The target is fungal eukaryotic translation initiation factor 5A, a protein that helps ribosomes through hard-to-translate sequences. The site is a surface of beta strands and neighbouring loops, and the binder is a helical miniprotein of 77 residues. Every structure and outcome here is a computer prediction, not a measurement.

Target sequence: MATKTGPAERLPQQGWHVSDNEAENVNFETAHAGASLTYPQQCSALRKNGHVVIKGRPCKIIDMSTSKTGKHGHAKVHLVATDIFTNRKYEDISPSTHNMDVPNVTRREYQLINIDDGYLNLMSNDGTSKDDVKLPEGELGEQITAQFEEGKDLMINVVAAMNEEHALSFKEAPQGK

Starting binder: QYYFSASQLRRLDREELERMYYFLIYEYREVEEELREVEERMEGGEDSEEAEEEKYDIEEDLYELQKEIEMFAELLQ

Structure prediction before any mutation:
């Protein structure tokens, strides 16, 4: 048996561990820093197609599997997820009752009005402008530029999470009347 | 009963494997304490077929947990 430190020693018993400080800090610190970037969730409450933070990255859960040792063991969860911005694959494993962080992810569609100095000039349905989203690098950015220069009306899908915000896809707006 | 597959475990980094290894050791110790509690109740007069079955179930779980701990130890070598 490994006897190094035992940093994962027994969890404190619930009945003797009374920390008002921990309960107060979780919500107040997040609220005082403005919009909450993440919130805690038990691993058992995570679901496929939901989100989770792995190694500091906002990820979409692709797959989950559970293992449990007999009647008296704890359930454990293996996660497969991809970074929502880079598509890098991550895997993690956690007891089902441990908390994991879940990123607040927003997805918005904007009309592309102009491309200016490497930035997308965007407009929402209510006329609000947004000019702080960069033109994506690589093929996506090239396609956006090419189709916009062809005169097409483009809707840009902008995703925000954990202080990052990126255009991740686009489509041609319907040619309605 | 089911376990994670070897391929699932080999795709994890050392950090994830170490964290789960120490959690399994913690879990083993927790289940050991349950065994001691059953044994104390049996010494105190609750020596029934149901108590013996509970003890046996706990011992099986400890055996399976030990095998898991050994597997993670091998992966971490």
């Amino acid at each position: 048996m490994a006897t190094k430190t035992g940093p994962a020693e027994r969890l404190p018993q619930q009945g003797w561990h009374v920390s008002d400080n921990e309960a107060e800090n979780v919500n107040f610190e997040t609220a005082h820093a403005g919009a909450s970037l993440t919130y805690p969730q038990q691993c058992s409450a995570l679901r496929k197609n939901g989100h989770v933070v792995i190694k500091g990255r906002p990820c979409k859960i692709i797959d989950m599997s559970t293992s449990k040792t007999g009647k008296h063991g704890h359930a454990k969860v293996h996660l497969v997820a991809t970074d929502i911005f880079t598509n890098r694959k991550y895997e993690d494993i956690s007891p089902s009752t441990h908390n994991m962080d879940v990123p607040n992810v927003t997805r918005r569609e904007y009309q592309l009005i102009n491309i200016d100095d490497g930035y997308l000039n965007l407009m929402s349905n209510d006329g609000t402008s947004k000019d702080d989203v960069k033109l994506p690098e690589g093929e996506l950015g090239e396609q956006i530029t090419a189709q916009f220069e062809e005169g097409k009306d483009l809707m840009i899908n902008v995703v925000a999470a954990m202080n990052e915000e990126h255009a991740l896809s686009f489509k041609e707006a319907p040619q309605g009347k | 009963q089911y376990y994670f597959s070897a391929s699932q475990l080999r795709r994890l980094d050392r950090e994830e494997l170490e964290r789960m290894y120490y959690f399994l050791i913690y879990e083993y110790r927790e289940v050991e304490e349950e065994l001691r509690e059953v044994e104390e109740r049996m010494e105190g007069g609750e020596d029934s077929e149901e108590a013996e079955e509970e003890k046996y179930d706990i011992e099986e779980d400890l055996y399976e947990l030990q095998k898991e701990i050994e597997m993670f130890a091998e992966l971490l070598q």

Each mutant is built from, and compared with, the best design so far, called the template. All replacements are in the binder.

Problem: Y3 grazes target S67 and T69, and E64 grazes T69. Is the Y3G, E64Y mutant predicted to bind more strongly?

Solution: Yes, it is predicted to bind more strongly, and it becomes the template. The pose shifts, and G3 takes over binder Y2's backbone hydrogen bond to target S67, while Y64 only brushes T69. Flexible glycine may help the opening loop settle, though either replacement could be responsible.

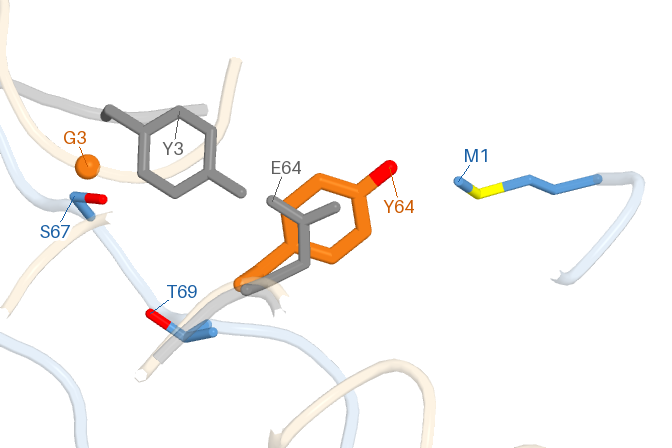
Y3G and E64Y near target S67 and T69, with old side chains gray, new ones orange and target residues blue. Dashes in these pictures mark polar contacts in a single prediction; only those that persist from model to model count as bonds in the text.

Problem: In helix 2, E27 rests against target G73 and H74, hydrogen bonds to the H74 backbone and forms a salt bridge with K76. E34 skims target H72. Does E27Y with E34Q favour or disfavour binding?

Solution: It strongly disfavours predicted binding. No reliable pose emerges. Tyrosine cannot replace the charge pairing with K76, a plausible cause, although E34Q may contribute.

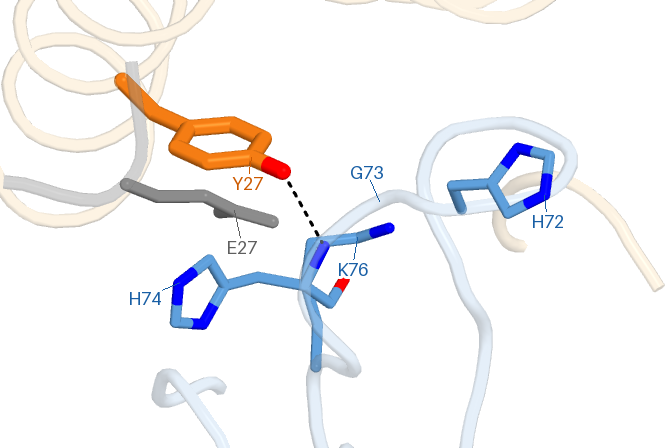
E27Y beside target H72, G73, H74 and K76.

Problem: E27H alters the same partner of target K76, while E68K replaces a helix 3 glutamate that hydrogen bonds to target T69. Does binding improve over the template?

Solution: No, predicted binding declines sharply, and the binder cannot be placed with confidence. Removing two negative charges facing a lysine-rich stretch of the target is probably costly.

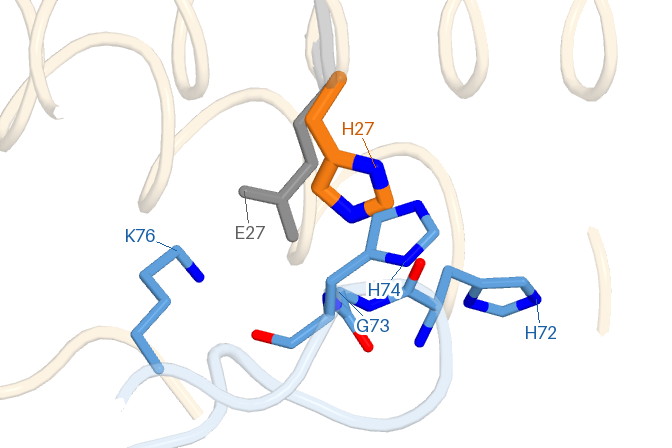
E27H with target G73, H74 and K76.

Problem: In helix 2, E16 forms a salt bridge with target K55 but lies against the like-charged D92. V31 touches target H72. Does binding get better or worse with E16Q and V31I?

Solution: Better, the prediction says, and both replacements join the template. Q16 hydrogen bonds to target D92 and the E91 backbone, and I31 keeps the H72 contact. Relieving repulsion may outweigh the lost salt bridge, though the larger isoleucine could also help.

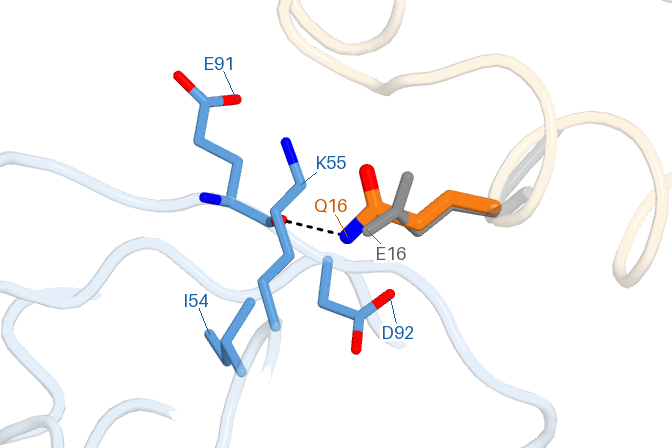
E16Q among target K55, E91 and D92.

Problem: In helix 1, Q8 hydrogen bonds with target S65 and H78 and leans on H78. Y26, in helix 2, has no lasting target contact. Is the Q8F, Y26G mutant predicted to bind more strongly?

Solution: No, it is expected to bind more weakly. F8 lies against target H78, E91 and I93 without those hydrogen bonds, and binder L12 loses contact with E91 and D92. The ring may crowd this patch, or glycine may destabilise helix 2.

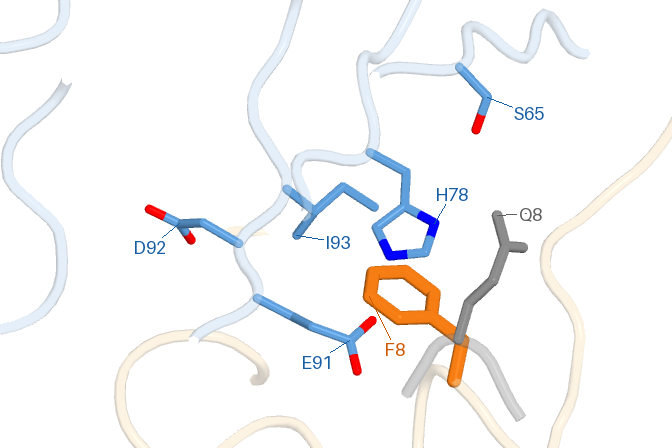
Q8F near target S65, H78, E91 and I93.

Problem: In helix 3, I58 sits against target H72, and E68 hydrogen bonds to target T69. Does I58E with E68L favour or disfavour binding?

Solution: It heavily disfavours modelled binding. E58 still meets H72, but L68 hardly reaches T69. The pose shifts, and despite new contacts elsewhere, binder G3 loses its bond to target S67. Leucine's inability to form a side-chain hydrogen bond may matter, as may putting a charge in place of isoleucine.

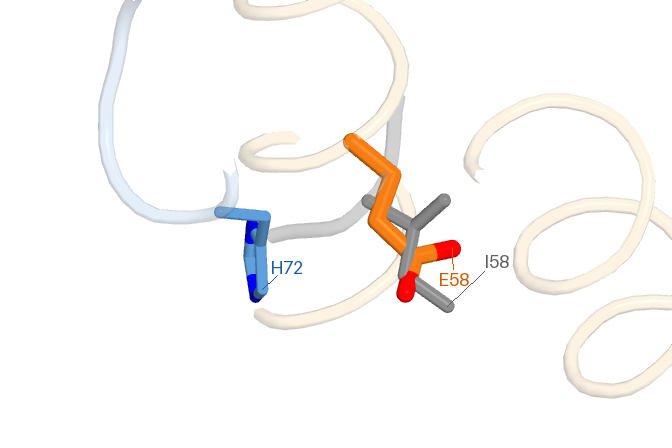
I58E next to target H72.

Problem: Y2 rests on target T69, while Y26 has no steady partner. Compared with the template, does Y2K with Y26G improve binding?

Solution: No, computed binding declines. K2 finds no stable contact, and hydrogen bonds from binder G3 and E30 to target S67 and H74, respectively, disappear. The tyrosine may steady the opening loop, but Y26G is again a suspect.

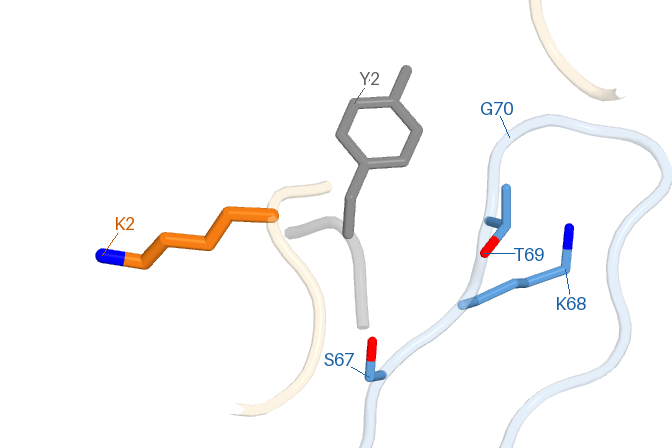
Y2K alongside target S67, K68, T69 and G70.

Problem: R29 in helix 2 just reaches target A8, and Q66 in helix 3 brushes target P7. Does binding get better or worse with R29L and Q66V?

Solution: Most likely neither, by the prediction, so the template stays. Neither new side chain holds a target contact, suggesting that these fringe contacts add little.

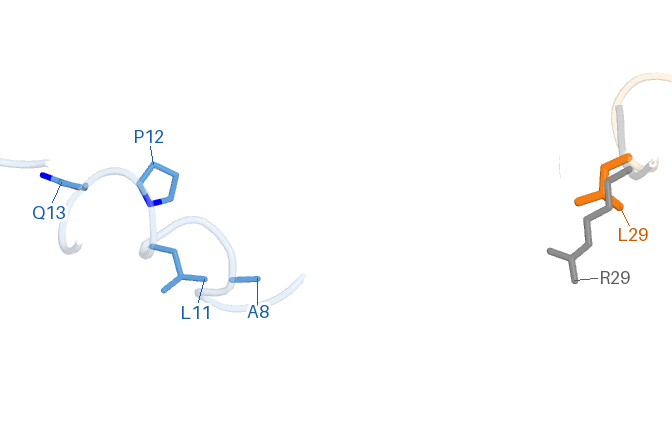
R29L near target A8, L11 and P12.

Problem: Loop residue D13 forms a salt bridge with target K55. F23, in helix 2, nestles among target H74, K76, P95 and H98. Is the D13E, F23I mutant predicted to bind more strongly?

Solution: No, it is predicted to bind far more weakly. E13 preserves the salt bridge, but I23 reaches only P95 and H98, and binder Q16 stops resting on target D92. Losing the broad aromatic ring seems the likelier cause, though it is not tested alone.

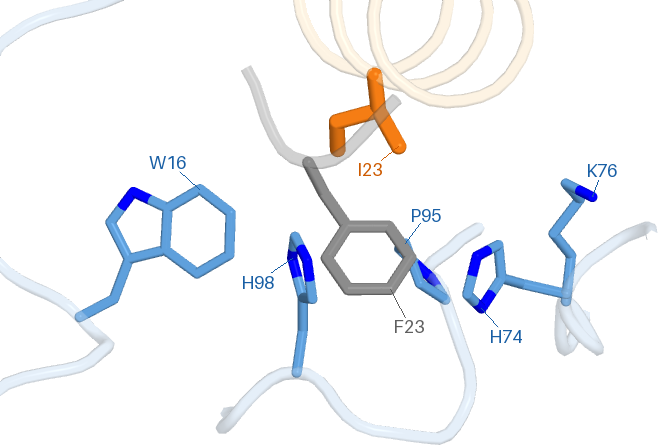
F23I among target H74, K76, P95 and H98.

Problem: F4, in the opening loop, contacts target S67, K76, V77, H78 and I93, while E27 engages target G73, H74 and K76. Does F4M with E27H favour or disfavour binding?

Solution: It greatly disfavours predicted binding, leaving no trustworthy pose. That echoes the earlier E27 mutants and points to the glutamate, so the effect of F4M itself is unclear.

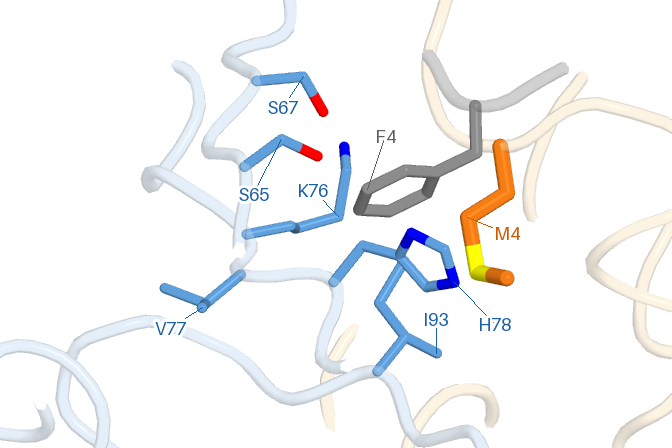
F4M with target S67, K76, V77, H78 and I93.

Problem: In helix 3, D61 touches target G70 and hydrogen bonds to the K71 and H72 backbone and the H72 side chain. E68 bonds to target T69. Does D61Y with E68Q improve on the template's binding?

Solution: No, expected binding falls steeply, and the pose is uncertain. A small aspartate suits a loop's backbone amides, and bulky tyrosine probably cannot fit there. E68Q may add to the damage.

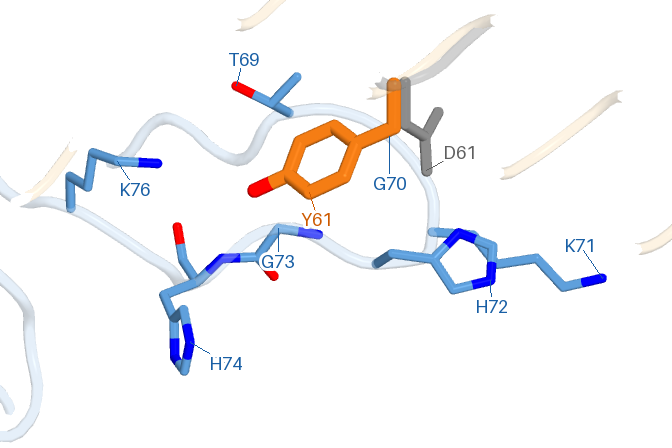
D61Y at the target loop around G70, K71 and H72.

Problem: In helix 2, R19 forms a salt bridge with target D92, and Y21 touches target L11. Does binding get better or worse with R19F and Y21L?

Solution: Worse, according to the prediction. In a shifted pose, F19 meets target P95 and H98, binder F23 loses H98, and L21 has no steady partner. The new ring may compete with F23, or the Y21 contact may be missed.

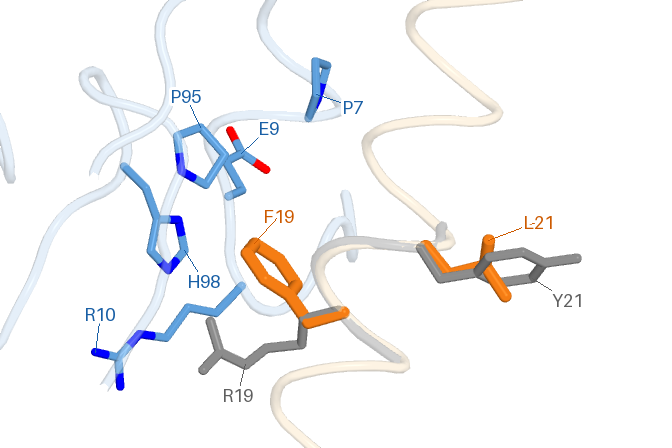
R19F and Y21L with target P7, R10, P95 and H98.

Problem: R19 pairs with target D92, and E34 lightly touches target H72. Is the R19M, E34D mutant predicted to bind more strongly?

Solution: No, predicted binding is comparable, and the template is kept. The pose shifts, M19 settles against target I93 and P95, and D34 makes no lasting contact. Nonpolar packing may compensate for the salt bridge.

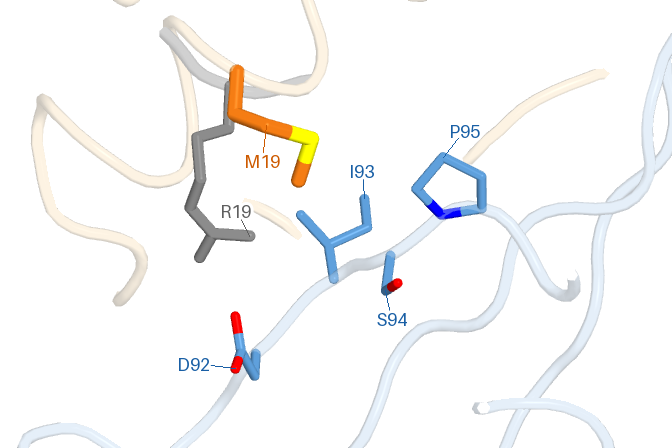
R19M beside target D92, I93 and P95.

Problem: Q8 hydrogen bonds with target S65 and H78, and R29 skims target A8. Does Q8Y with R29Y favour or disfavour binding?

Solution: It strongly disfavours computed binding. Y8 contacts target H78 and E91 and bonds to the D92 backbone, while Y29 meets target P7. However, binder F4 loses target V77, and binder L12 loses D92. As with Q8F, a ring here may displace its neighbours, though R29Y could share the blame.

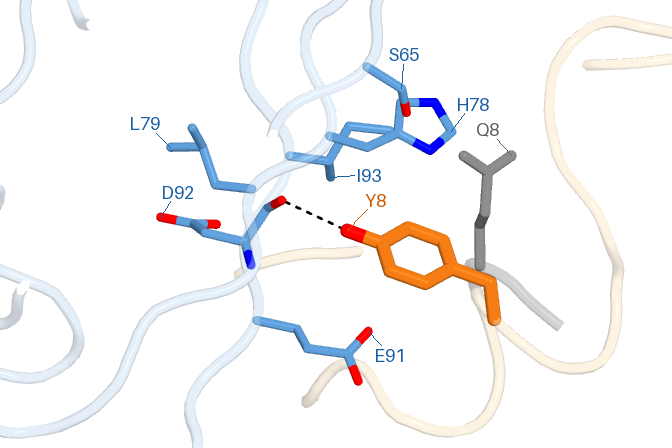
Q8Y among target S65, H78, E91 and D92.

Problem: L9, in helix 1, grazes target I93, and R19 pairs with target D92. Relative to the template, does L9R with R19M improve binding?

Solution: No, modelled binding declines. The pose shifts and M19 again meets target I93 and P95, but R9 holds no contact, and binder L12 loses target E91. Since R19M is tolerated alongside E34D, L9R is the likelier cause, perhaps by unsettling helix 1.

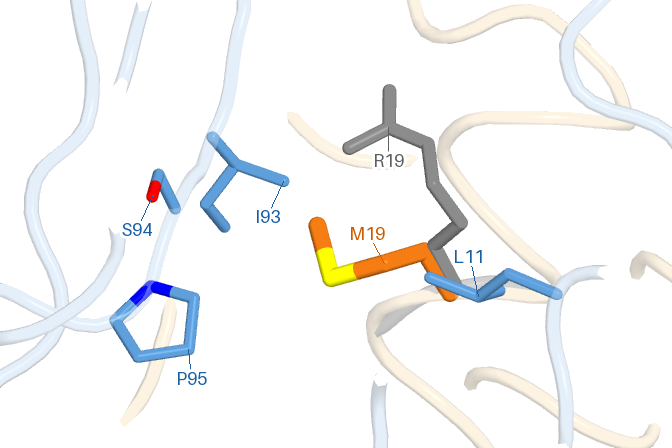
R19M near target I93, S94 and P95.

Problem: Q8 bonds with target S65 and H78, while E34 sits at the edge of target H72. Does binding get better or worse with Q8I and E34R?

Solution: Better, by the prediction, and this mutant becomes the template. I8 rests on H78 without the hydrogen bonds, and R34 only brushes H72. The pose shifts, bringing binder Y28 onto target L11 and binder D57 onto target K71. Compact isoleucine may fit where rings do not, but the two replacements' effects cannot be separated.

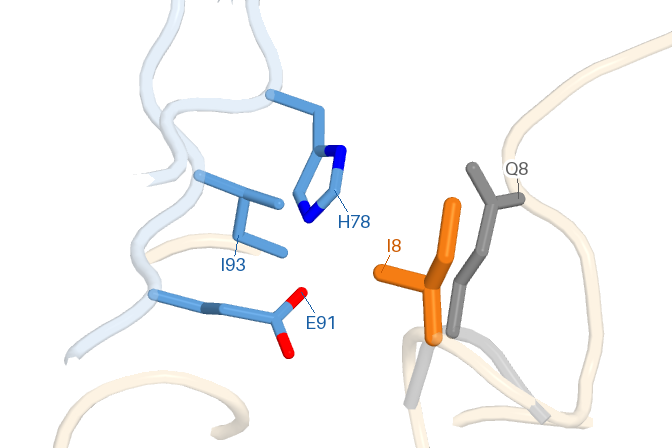
Q8I with target H78, E91 and I93.

Problem: Y2 lies on target T69, and M20, in helix 2, fits against target K76, I93, S94 and P95. Is the Y2L, M20W mutant predicted to bind more strongly?

Solution: No, it is expected to bind much more weakly. L2 merely grazes target S67. W20 keeps methionine's partners and adds a bond to the I93 backbone, yet the pose shifts, parting binder L24 from K76 and binder F72 from I93. Tryptophan may be too large, and losing Y2 may also cost.

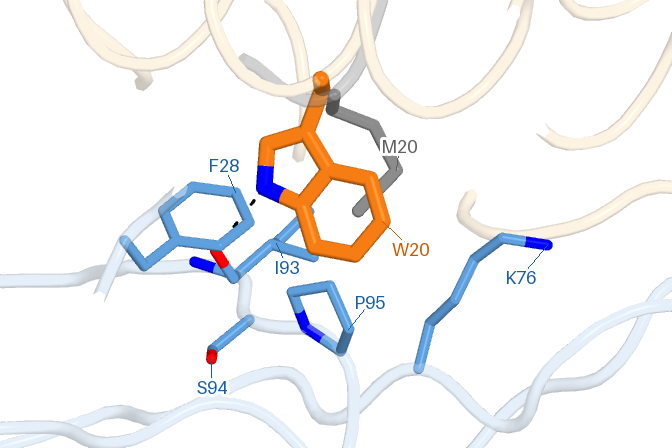
M20W against target K76, I93, S94 and P95.

The best design overall carries Y3G, Q8I, E16Q, V31I, E34R and E64Y. It is predicted to bind far better than the start, with a confidently modelled interface.

Final binder: QYGFSASILRRLDREQLERMYYFLIYEYREIEERLREVEERMEGGEDSEEAEEEKYDIEEDLYYLQKEIEMFAELLQ

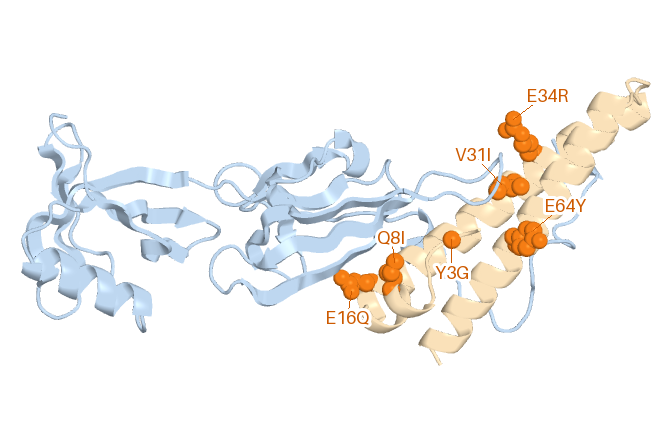
The whole final complex, with the target pale blue, the binder pale orange and side chains that differ from the start as orange spheres.

What does this target want? Because replacements come in pairs, the lessons for single positions are inferences. Along the target's basic stretch from T69 to K76, the predictions favour acidic binder residues: E27 for the H74 backbone and K76, D61 for the K71 and H72 backbone, and E68 for T69. Beside the target's acidic E91 and D92, they favour a neutral hydrogen bonder such as Q16, while binder D13 pairs with target K55.

Across the target's strands, they favour nonpolar side chains of the right size: aromatic F23, flexible M20 and compact I8, with F4 retained in a loop that includes Y2 and G3. Binder positions 19, 29, 34 and 66 tolerate at least some change. The predictions argue against removing the acidic anchors, putting rings at binder positions 8, 19, 20 or 61, shrinking F23, or introducing arginine at 9 or glycine at 26. They favour new contacts that leave the central packing in place.